Reading a nanobody interface, one substitution at a time

Target, a tetratricopeptide repeat protein from Massilia: MALILDRQLDEAIFLECDAGATESDAGNFELAEKHYLKSWDMFPEPKFGWNSSQVRLYAISDFYLGWKKLEKALEWAMLVFKTELLEGDGTPQLKVGIIQFEMGNLDAAYAGFRDAFTISGKRTFQGFDKKYLNFYLAKAKEVK

Starting binder, a nanobody: EVQLVESGGGLVQAGGSLRLSCVASGIPLRHHDMAWYRQPPGNERDWVATIRRRRIKYADSVKGRFTVSRDNAKNTLYLQMNSLEPEDTATYYCWDYNNRIWGQGTLVTVSS

Co-folded model of the target and the binder:
């Protein structure tokens, strides 16, 4: 079970991350990055063990993905695997798959999508661009 | 100890409305990323809507009929369901992305 972060610190981290999102929406990507990285630096040890660790890592990865810094997006998505992973939740694998897909690494993308689908089915893909599930289903038929 | 408890489900005629509540205890929901899911009888759990920061996304099947909101003072997430159809029959769950916990669910039955 994840540790529960001090409530005032958790709010301060959220507000820093939110400032990053606001700057990113405005197109100020370098300033946004400073806010996002500061939000992660604010986590006490053990950084990966808190109830909000995973959502902050996803937020940072998503920021880099939106900025088209795909290698950094992947690096941060991979850090999610250092957190306490919930059994039956394929979201970590899906996020890696999506970034690999956008990088053009289609075999790695398929592997990530397959793992995500195996863990929590099509539900994992809901809310994301339909192209990712469609790609997985098409390739899964091909390799059967 | 962190818990989510849904309520507000019940039997309703097609075309009717219900408001579901998801009350958290043990931790505030303020600023948490939250979602509503539903599981129709004999089917897999399906995504309904997500609220992140100030953005709300809805599944296509519920857009324009369902509205997510939250009341931080009551530590409660809401799902307002209007123009209900028999296909909306399901057990509805709230999900907290930050704590990665589900509520126990509340059953909604929509009769034709």
């Amino acid at each position: 079970m994840a540790l529960i972060l001090d409530r005032q610190l958790d709010e301060a981290i959220f507000l820093e991350c939110d400032a990053g999102a606001t700057e990113s929406d405005a197109g100020n990507f370098e300033l946004a990055e400073k806010h996002y990285l500061k939000s992660w630096d604010m986590f006490p040890e053990p950084k990966f063990g808190w109830n909000s660790s995973q959502v902050r890592l996803y937020a940072i990865s998503d920021f880099y993905l939106g900025w088209k810094k795909l290698e950094k997006a992947l690096e941060w998505a991979m850090l999610v695997f250092k957190t306490e992973l919930l059994e039956g939740d394929g979201t970590p694998q899906l996020k890696v798959g999506i970034i690999q897909f956008e990088m053009g690494n289609l075999d790695a993308a398929y592997a990530g999508f397959r793992d995500a689908f195996t863990i929590s089915g099509k539900r994992t893909f809901q809310g994301f661009d339909k192209k990712y599930l469609n790609f997985y289903l098409a390739k899964a038929k091909e390799v059967k | 100890e962190v818990q989510l408890v849904e309520s507000g489900g019940g039997l309703v005629q097609a075309g009717g409305s219900l408001r579901l509540s998801c009350v958290a205890s043990g931790i505030p929901l303020r600023h948490h990323d939250m979602a509503w899911y539903r599981q129709p009888p004999g089917n897999e759990r399906d995504w309904v809507a997500t609220i992140r920061r100030r953005r709300i996304k809805y599944a296509d099947s519920v857009k324009g009929r369902f509205t997510v909101s939250r009341d931080n003072a009551k530590n409660t997430l809401y799902l307002q369901m209007n123009s209900l159809e028999p296909e909306d029959t399901a057990t509805y769950y709230c999900w907290d992305y930050n704590n990665r916990i589900w509520g126990q669910g509340t059953l909604v039955t929509v009769s034709s």

Every structure and every binding effect discussed here is a computed prediction, not a laboratory measurement.

Does N to T at position 99 strengthen or weaken the complex with the target? Binder residues are counted straight along the chain, which puts N99 in CDR3, the third binding loop. In the starting design, the first parent, its side chain hydrogen-bonds to the target's N51, a polar residue in a loop.

Result: Weakens it, and by a large margin, according to the predictions. The model no longer places the binder reliably, so there are no contacts to read for T99. Threonine is polar too, but it is shorter and lacks the amide group of asparagine, which may be why it cannot stand in for N99 beside N51. The parent is unchanged.

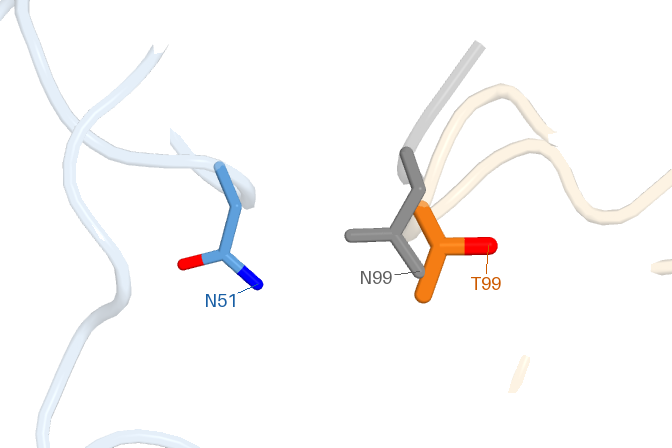
Close-up of N to T at position 99, with the old side chain in gray, the new one in orange and the target's N51 in blue. Only one of the repeated predictions is pictured each time, with dashes for its possible hydrogen bonds; a bond that most other predictions lack is treated as absent in the text.

Which direction does binding move with P to Q at position 28 together with R to K at position 53? P28, in CDR1, rests against the target's R7. R53, in CDR2, lies along the target's D18.

Result: Downward, in the predictions, by a plain margin. Q28 makes only slight contact with the target's R7 and E11. K53 looks good on paper, forming a salt bridge with D18 and touching F14. Elsewhere, the binder's R100 gains contact with L86, while Y37 loses R123 and N98 loses V55. The lost contacts may outweigh the new salt bridge, but the two substitutions are not separated here. The parent stays.

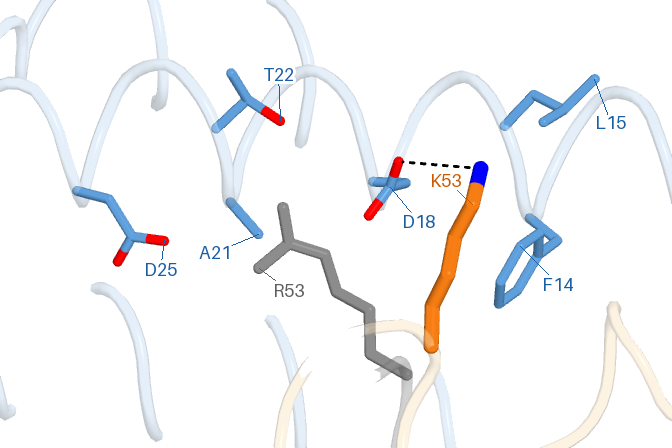
Close-up of R to K at position 53, with the target's F14, L15, D18, A21, T22 and D25 drawn.

Should I expect Y to R at position 97 plus R to H at position 100 to boost binding? Both residues are in CDR3. Y97 makes only marginal contact with the target's V55, whereas the side chain of R100 hydrogen-bonds to the backbone of E84.

Result: No, expect a large predicted decline. The modelled complex is too uncertain to show what R97 or H100 would touch. One possible reason is that histidine is shorter than arginine and may not keep the link to E84, but R97 could be equally to blame. The parent carries on as before.

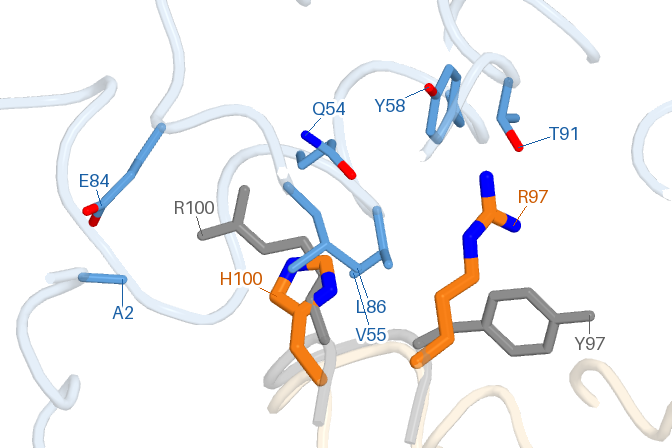
Close-up of Y to R at position 97 and R to H at position 100, with the target's A2, Q54, V55, Y58, E84, L86 and T91 drawn.

Tell me plainly whether N to S at position 98 helps or harms the binder's binding. N98 is the CDR3 residue just before N99, and it sits against the target's V55.

Result: Harms, and severely, in the predictions. Again the model finds no placement it can trust, so S98 has no contacts to report. Serine is smaller than asparagine and probably leaves V55 less well covered. The parent keeps N98.

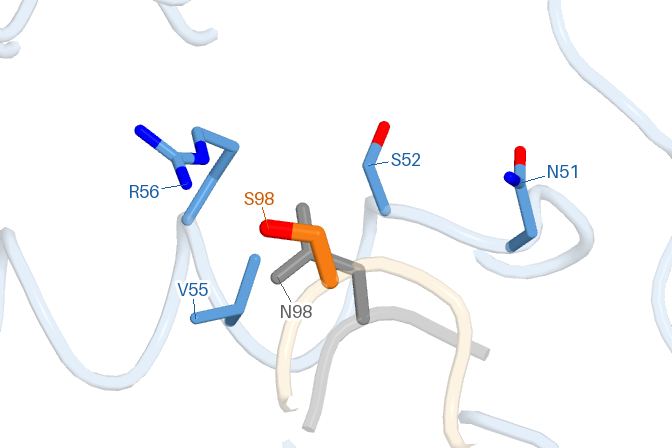
Close-up of N to S at position 98, with the target's N51, S52, V55 and R56 drawn.

Does the variant with R to K at position 54 and W to K at position 95 weaken or strengthen the association of the binder with the target? R54, in CDR2, only grazes the target's D18. W95, in CDR3, lays its large aromatic side chain against L86.

Result: Weakens it, plainly, in the predictions. Neither new lysine holds a lasting contact with the target, and the binder's Y37 also loses R123. Lysine is a poor replacement for an aromatic ring against a greasy leucine, so W95 is the likelier source of the loss, though this variant cannot prove it. The parent stays.

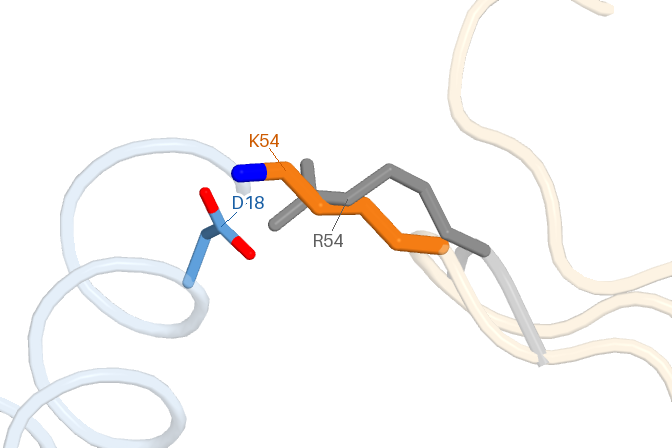
Close-up of R to K at position 54, with the target's D18 drawn.

Should I expect I to Y at position 27 to leave binding to the target intact, or change it? I27, in CDR1, makes faint contact with the target's I4, R7 and N51.

Result: Leave it intact, as far as the predictions can tell. Y27 makes only a light contact with R7. With so little contact before or after, the side chain here probably contributes little. The parent keeps I27.

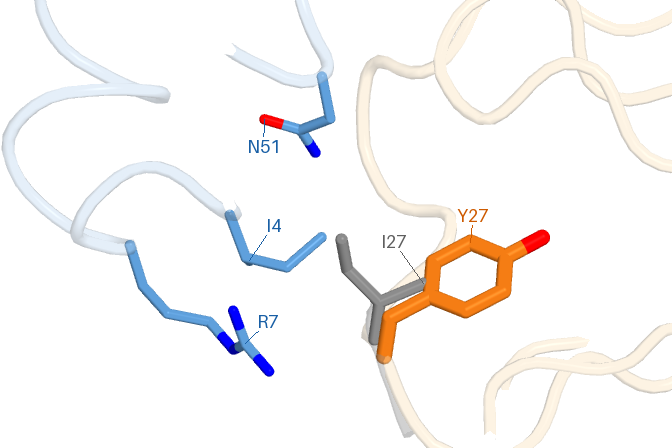
Close-up of I to Y at position 27, with the target's I4, R7 and N51 drawn.

Does I to V at position 27 strengthen or weaken the complex with the target? The starting point is the same: I27 at the edge of the interface, lightly touching I4, R7 and N51.

Result: Does neither, in the predictions. V27 has no lasting contact with the target, yet the expected binding barely moves. Valine is a smaller greasy side chain, and giving up such faint contacts appears to cost little. I27 remains in the parent.

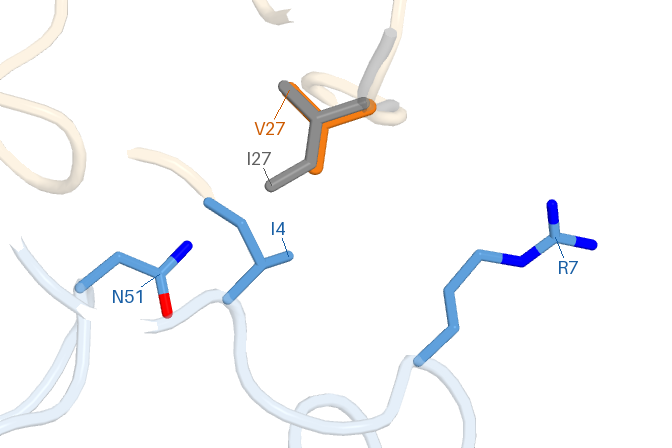
Close-up of I to V at position 27, with the target's I4, R7 and N51 drawn.

Which direction does binding move with R to Y at position 53? In the parent, R53 lies against the target's D18, with no salt bridge recorded.

Result: Upward, by a plain predicted margin. Y53 packs against F14, C17, R56 and A59 on the target and hydrogen-bonds to R56. The binder's Y37 loses its contact with R123, but the variant still comes out ahead. An aromatic ring that also carries a hydroxyl suits a patch that is mostly greasy with an arginine beside it, which likely explains the gain. Y53 is carried forward in the new parent.

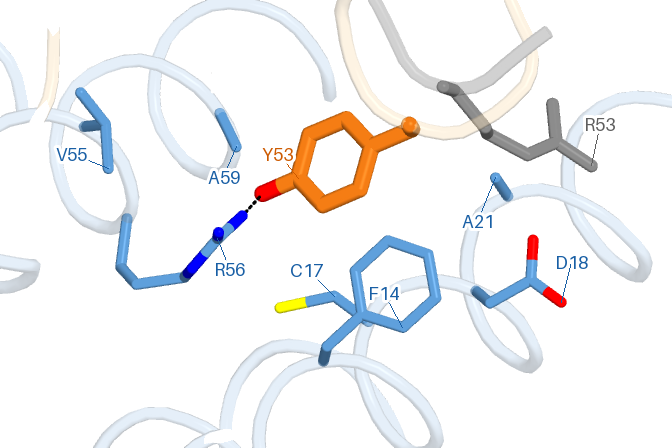
Close-up of R to Y at position 53, with the target's F14, C17, D18, A21, V55, R56 and A59 drawn.

Should I expect R to K at position 54 with N to D at position 99 to boost binding? In the present parent, R54 forms a salt bridge with the target's D18 and a hydrogen bond to T22. N99 still hydrogen-bonds to N51.

Result: Yes, a plain boost is predicted. K54 keeps the bond to T22 and pairs with D25 instead of D18. D99 keeps N51 and adds a salt bridge with R7. The binder's H32 gains a hydrogen bond to D10, while W47 loses its backbone hydrogen bond to Q126. The new negative charge facing R7 is a plausible source of the gain, but the pair was tried together and neither can claim it alone. Both substitutions join the parent.

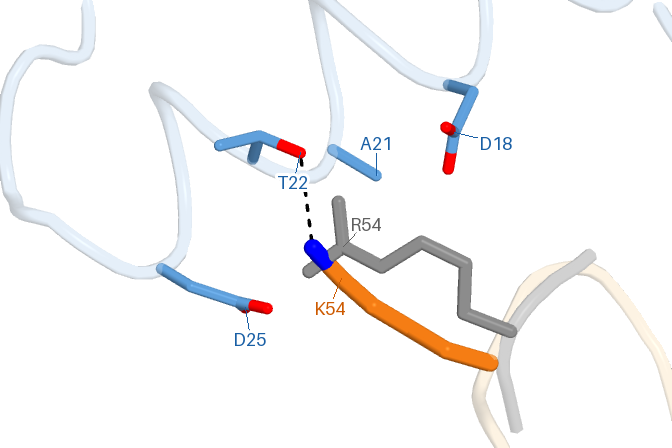
Close-up of R to K at position 54, with the target's D18, A21, T22 and D25 drawn.

Tell me plainly whether R to K at position 30 along with D to N at position 33 helps or harms the binder's binding. Both sit in CDR1. R30 forms a salt bridge with the target's E11, and D33 packs against V55.

Result: Harms, by a large predicted margin. K30 keeps the salt bridge with E11, but N33 only brushes V55. The binder's W47 regains its backbone bond to Q126, while H31 loses R56, H32 loses D10 and R45 loses R123. D99 also ends up near the target's D10, where two negative charges should repel. That clash and the lost bonds may explain the drop, though not which substitution causes it. The parent keeps R30 and D33.

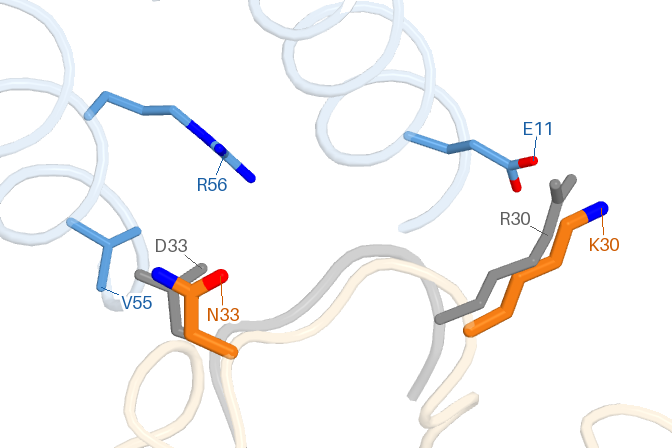
Close-up of R to K at position 30 and D to N at position 33, with the target's E11, V55 and R56 drawn.

Does the R to Y variant at position 55 weaken or strengthen the association of the binder with the target? R55, in CDR2, forms a salt bridge with the target's D25.

Result: Weakens it, heavily, in the predictions. The binder can no longer be placed with confidence, so Y55 has no contacts to describe. Tyrosine is normally uncharged and cannot replace arginine's salt bridge with an aspartate, which is the likely reason. R55 stays in the parent.

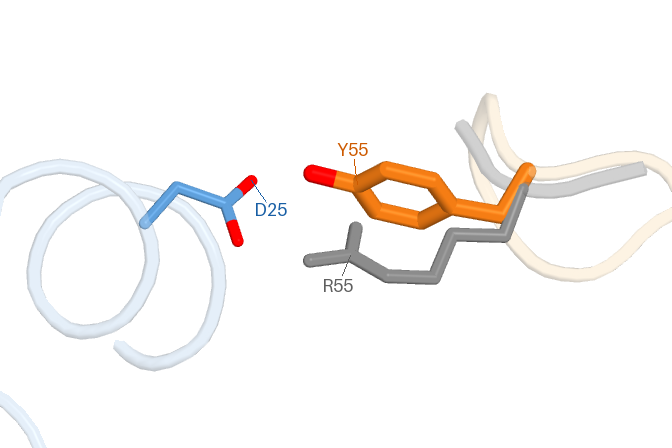
Close-up of R to Y at position 55, with the variant laid onto the parent's pose and the target's D25 drawn.

Should I expect P to R at position 28 and H to F at position 31 to leave binding to the target intact, or change it? P28 now only skims R7. H31 packs against E11 and F14 and makes a backbone hydrogen bond to R56.

Result: Change it, for the better, by a plain predicted margin. R28 forms a salt bridge with E11, while R30 gives up its own. F31 packs against E11, F14 and L15. The binder's K54 gains a salt bridge with D18, and H32 loses D10. A greasy aromatic ring against F14 and L15 is a sensible match, and R28 keeps a positive charge on E11, but the two effects cannot be told apart. R28 and F31 both enter the parent.

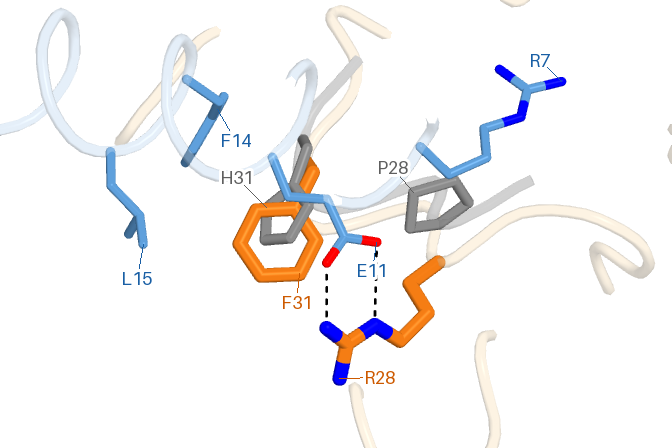
Close-up of P to R at position 28 and H to F at position 31, with the target's R7, E11, F14 and L15 drawn.

Does R to F at position 100 strengthen or weaken the complex with the target? In this parent, R100 hydrogen-bonds to the target's Q54 and to the backbone of E84, and it packs against L86.

Result: Does neither, in the predictions. F100 keeps the contact with L86 but makes neither hydrogen bond. The binder's W47 regains a backbone bond to Q126, and N98 loses one to S52. Phenylalanine's greasy ring on a leucine may make up for the lost polar contacts. The parent keeps R100.

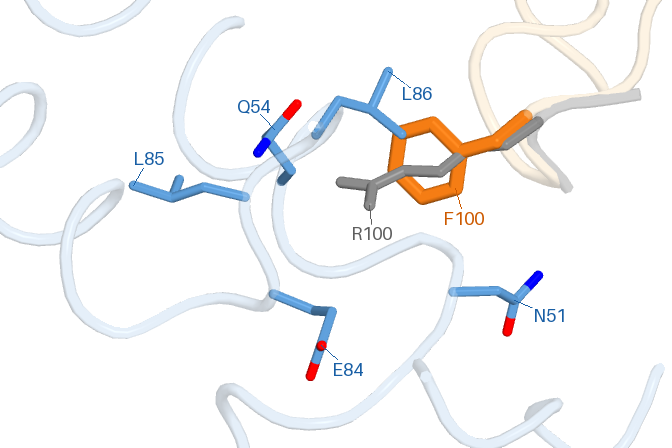
Close-up of R to F at position 100, with the target's N51, Q54, E84, L85 and L86 drawn.

Which direction does binding move with R to P at position 28 and F to R at position 31? R28 holds a salt bridge with the target's E11, and F31 packs against E11, F14 and L15.

Result: Downward, and by a lot, in the predictions. P28 has no lasting contact. R31 still covers E11, F14 and L15 and even forms its own salt bridge with E11. Elsewhere, the binder's Y53 loses A59, K54 loses D18 and N98 loses S52. Putting a charged side chain on a greasy patch may be costly, and the scattered losses fit a looser interface, but the contacts at positions 28 and 31 alone do not settle it. The parent stays.

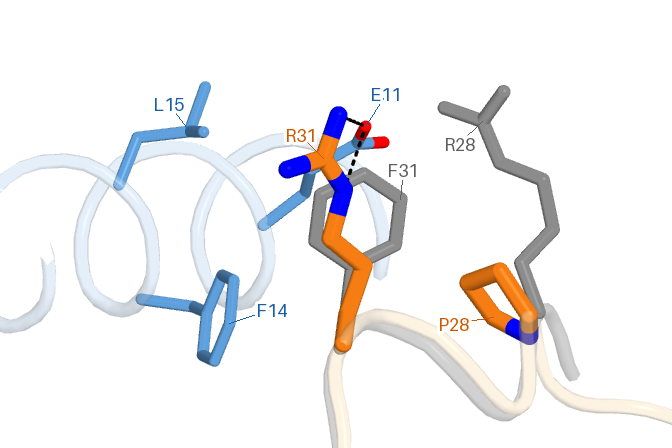
Close-up of R to P at position 28 and F to R at position 31, with the target's E11, F14 and L15 drawn.

Should I expect I to Y at position 27 combined with K to L at position 57 to boost binding? I27 barely meets R7. K57, at the end of CDR2, packs on the target's G127 and hydrogen-bonds to its backbone.

Result: No, expect no real change in predicted binding. Y27 now packs against R7, and the binder's H32 regains its hydrogen bond to D10, while L57 has no lasting contact. Leucine cannot make the side-chain hydrogen bond that lysine did, so the new contacts may be offsetting that loss. The parent keeps I27 and K57.

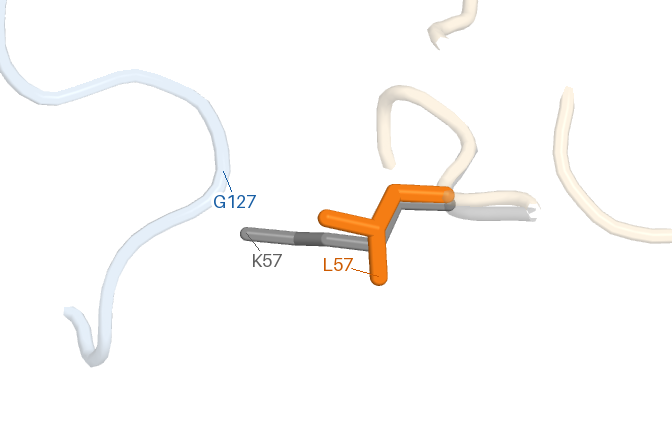
Close-up of K to L at position 57, with the target's G127 drawn.

The best design overall is therefore the parent that carries R28, F31, Y53, K54 and D99, and it is predicted to bind far better than the starting design: EVQLVESGGGLVQAGGSLRLSCVASGIRLRFHDMAWYRQPPGNERDWVATIRYKRIKYADSVKGRFTVSRDNAKNTLYLQMNSLEPEDTATYYCWDYNDRIWGQGTLVTVSS

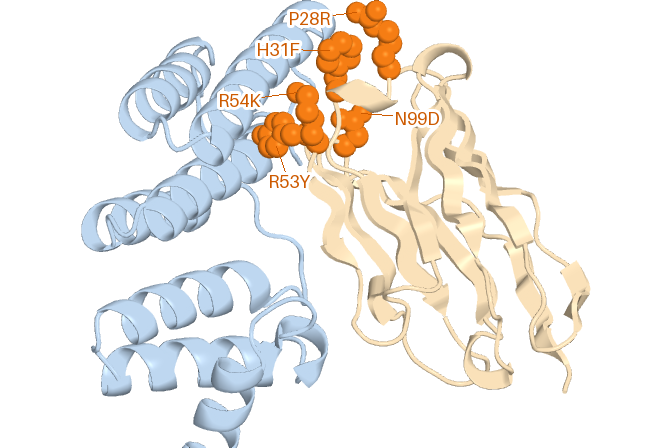
The whole final complex, with the target in pale blue, the binder in pale orange and the side chains that differ from the start shown as orange spheres.

What does this target want from a binder? The predictions favor matching each loop to the patch it faces. At position 53, the clearest single gain, they favor tyrosine, whose ring covers F14, C17 and A59 while its hydroxyl group suits a polar contact with R56. Position 31 also seems to want an aromatic side chain, over F14 and L15, though F31 was only ever tried alongside a change at position 28.

The target's acidic residues call for positive charge. R55 opposite D25 looks essential, since tyrosine there is predicted to fail badly. R28 serves E11 and K54 serves D18, with the caution that both arrived in pairs. The target's arginines call for the reverse: D99 meets R7 and D33 meets R56, while the framework residues E44 and D46 meet R123, although those last two were never varied.

In CDR3, keep N98, which reaches S52 and V55, and avoid trimming it to serine. Position 99 should keep its link to N51, which threonine is not expected to do. Position 100 accepts arginine or phenylalanine about equally, so contact with L86 may matter more there than the hydrogen bonds. Positions 27 and 57 look forgiving and are unlikely places to find a large gain.

The broader caution is that a new salt bridge does not guarantee a better binder. K53 and R31 each formed one, in variants that were predicted to be worse. Check what the rest of the interface gives up before trusting a single attractive contact.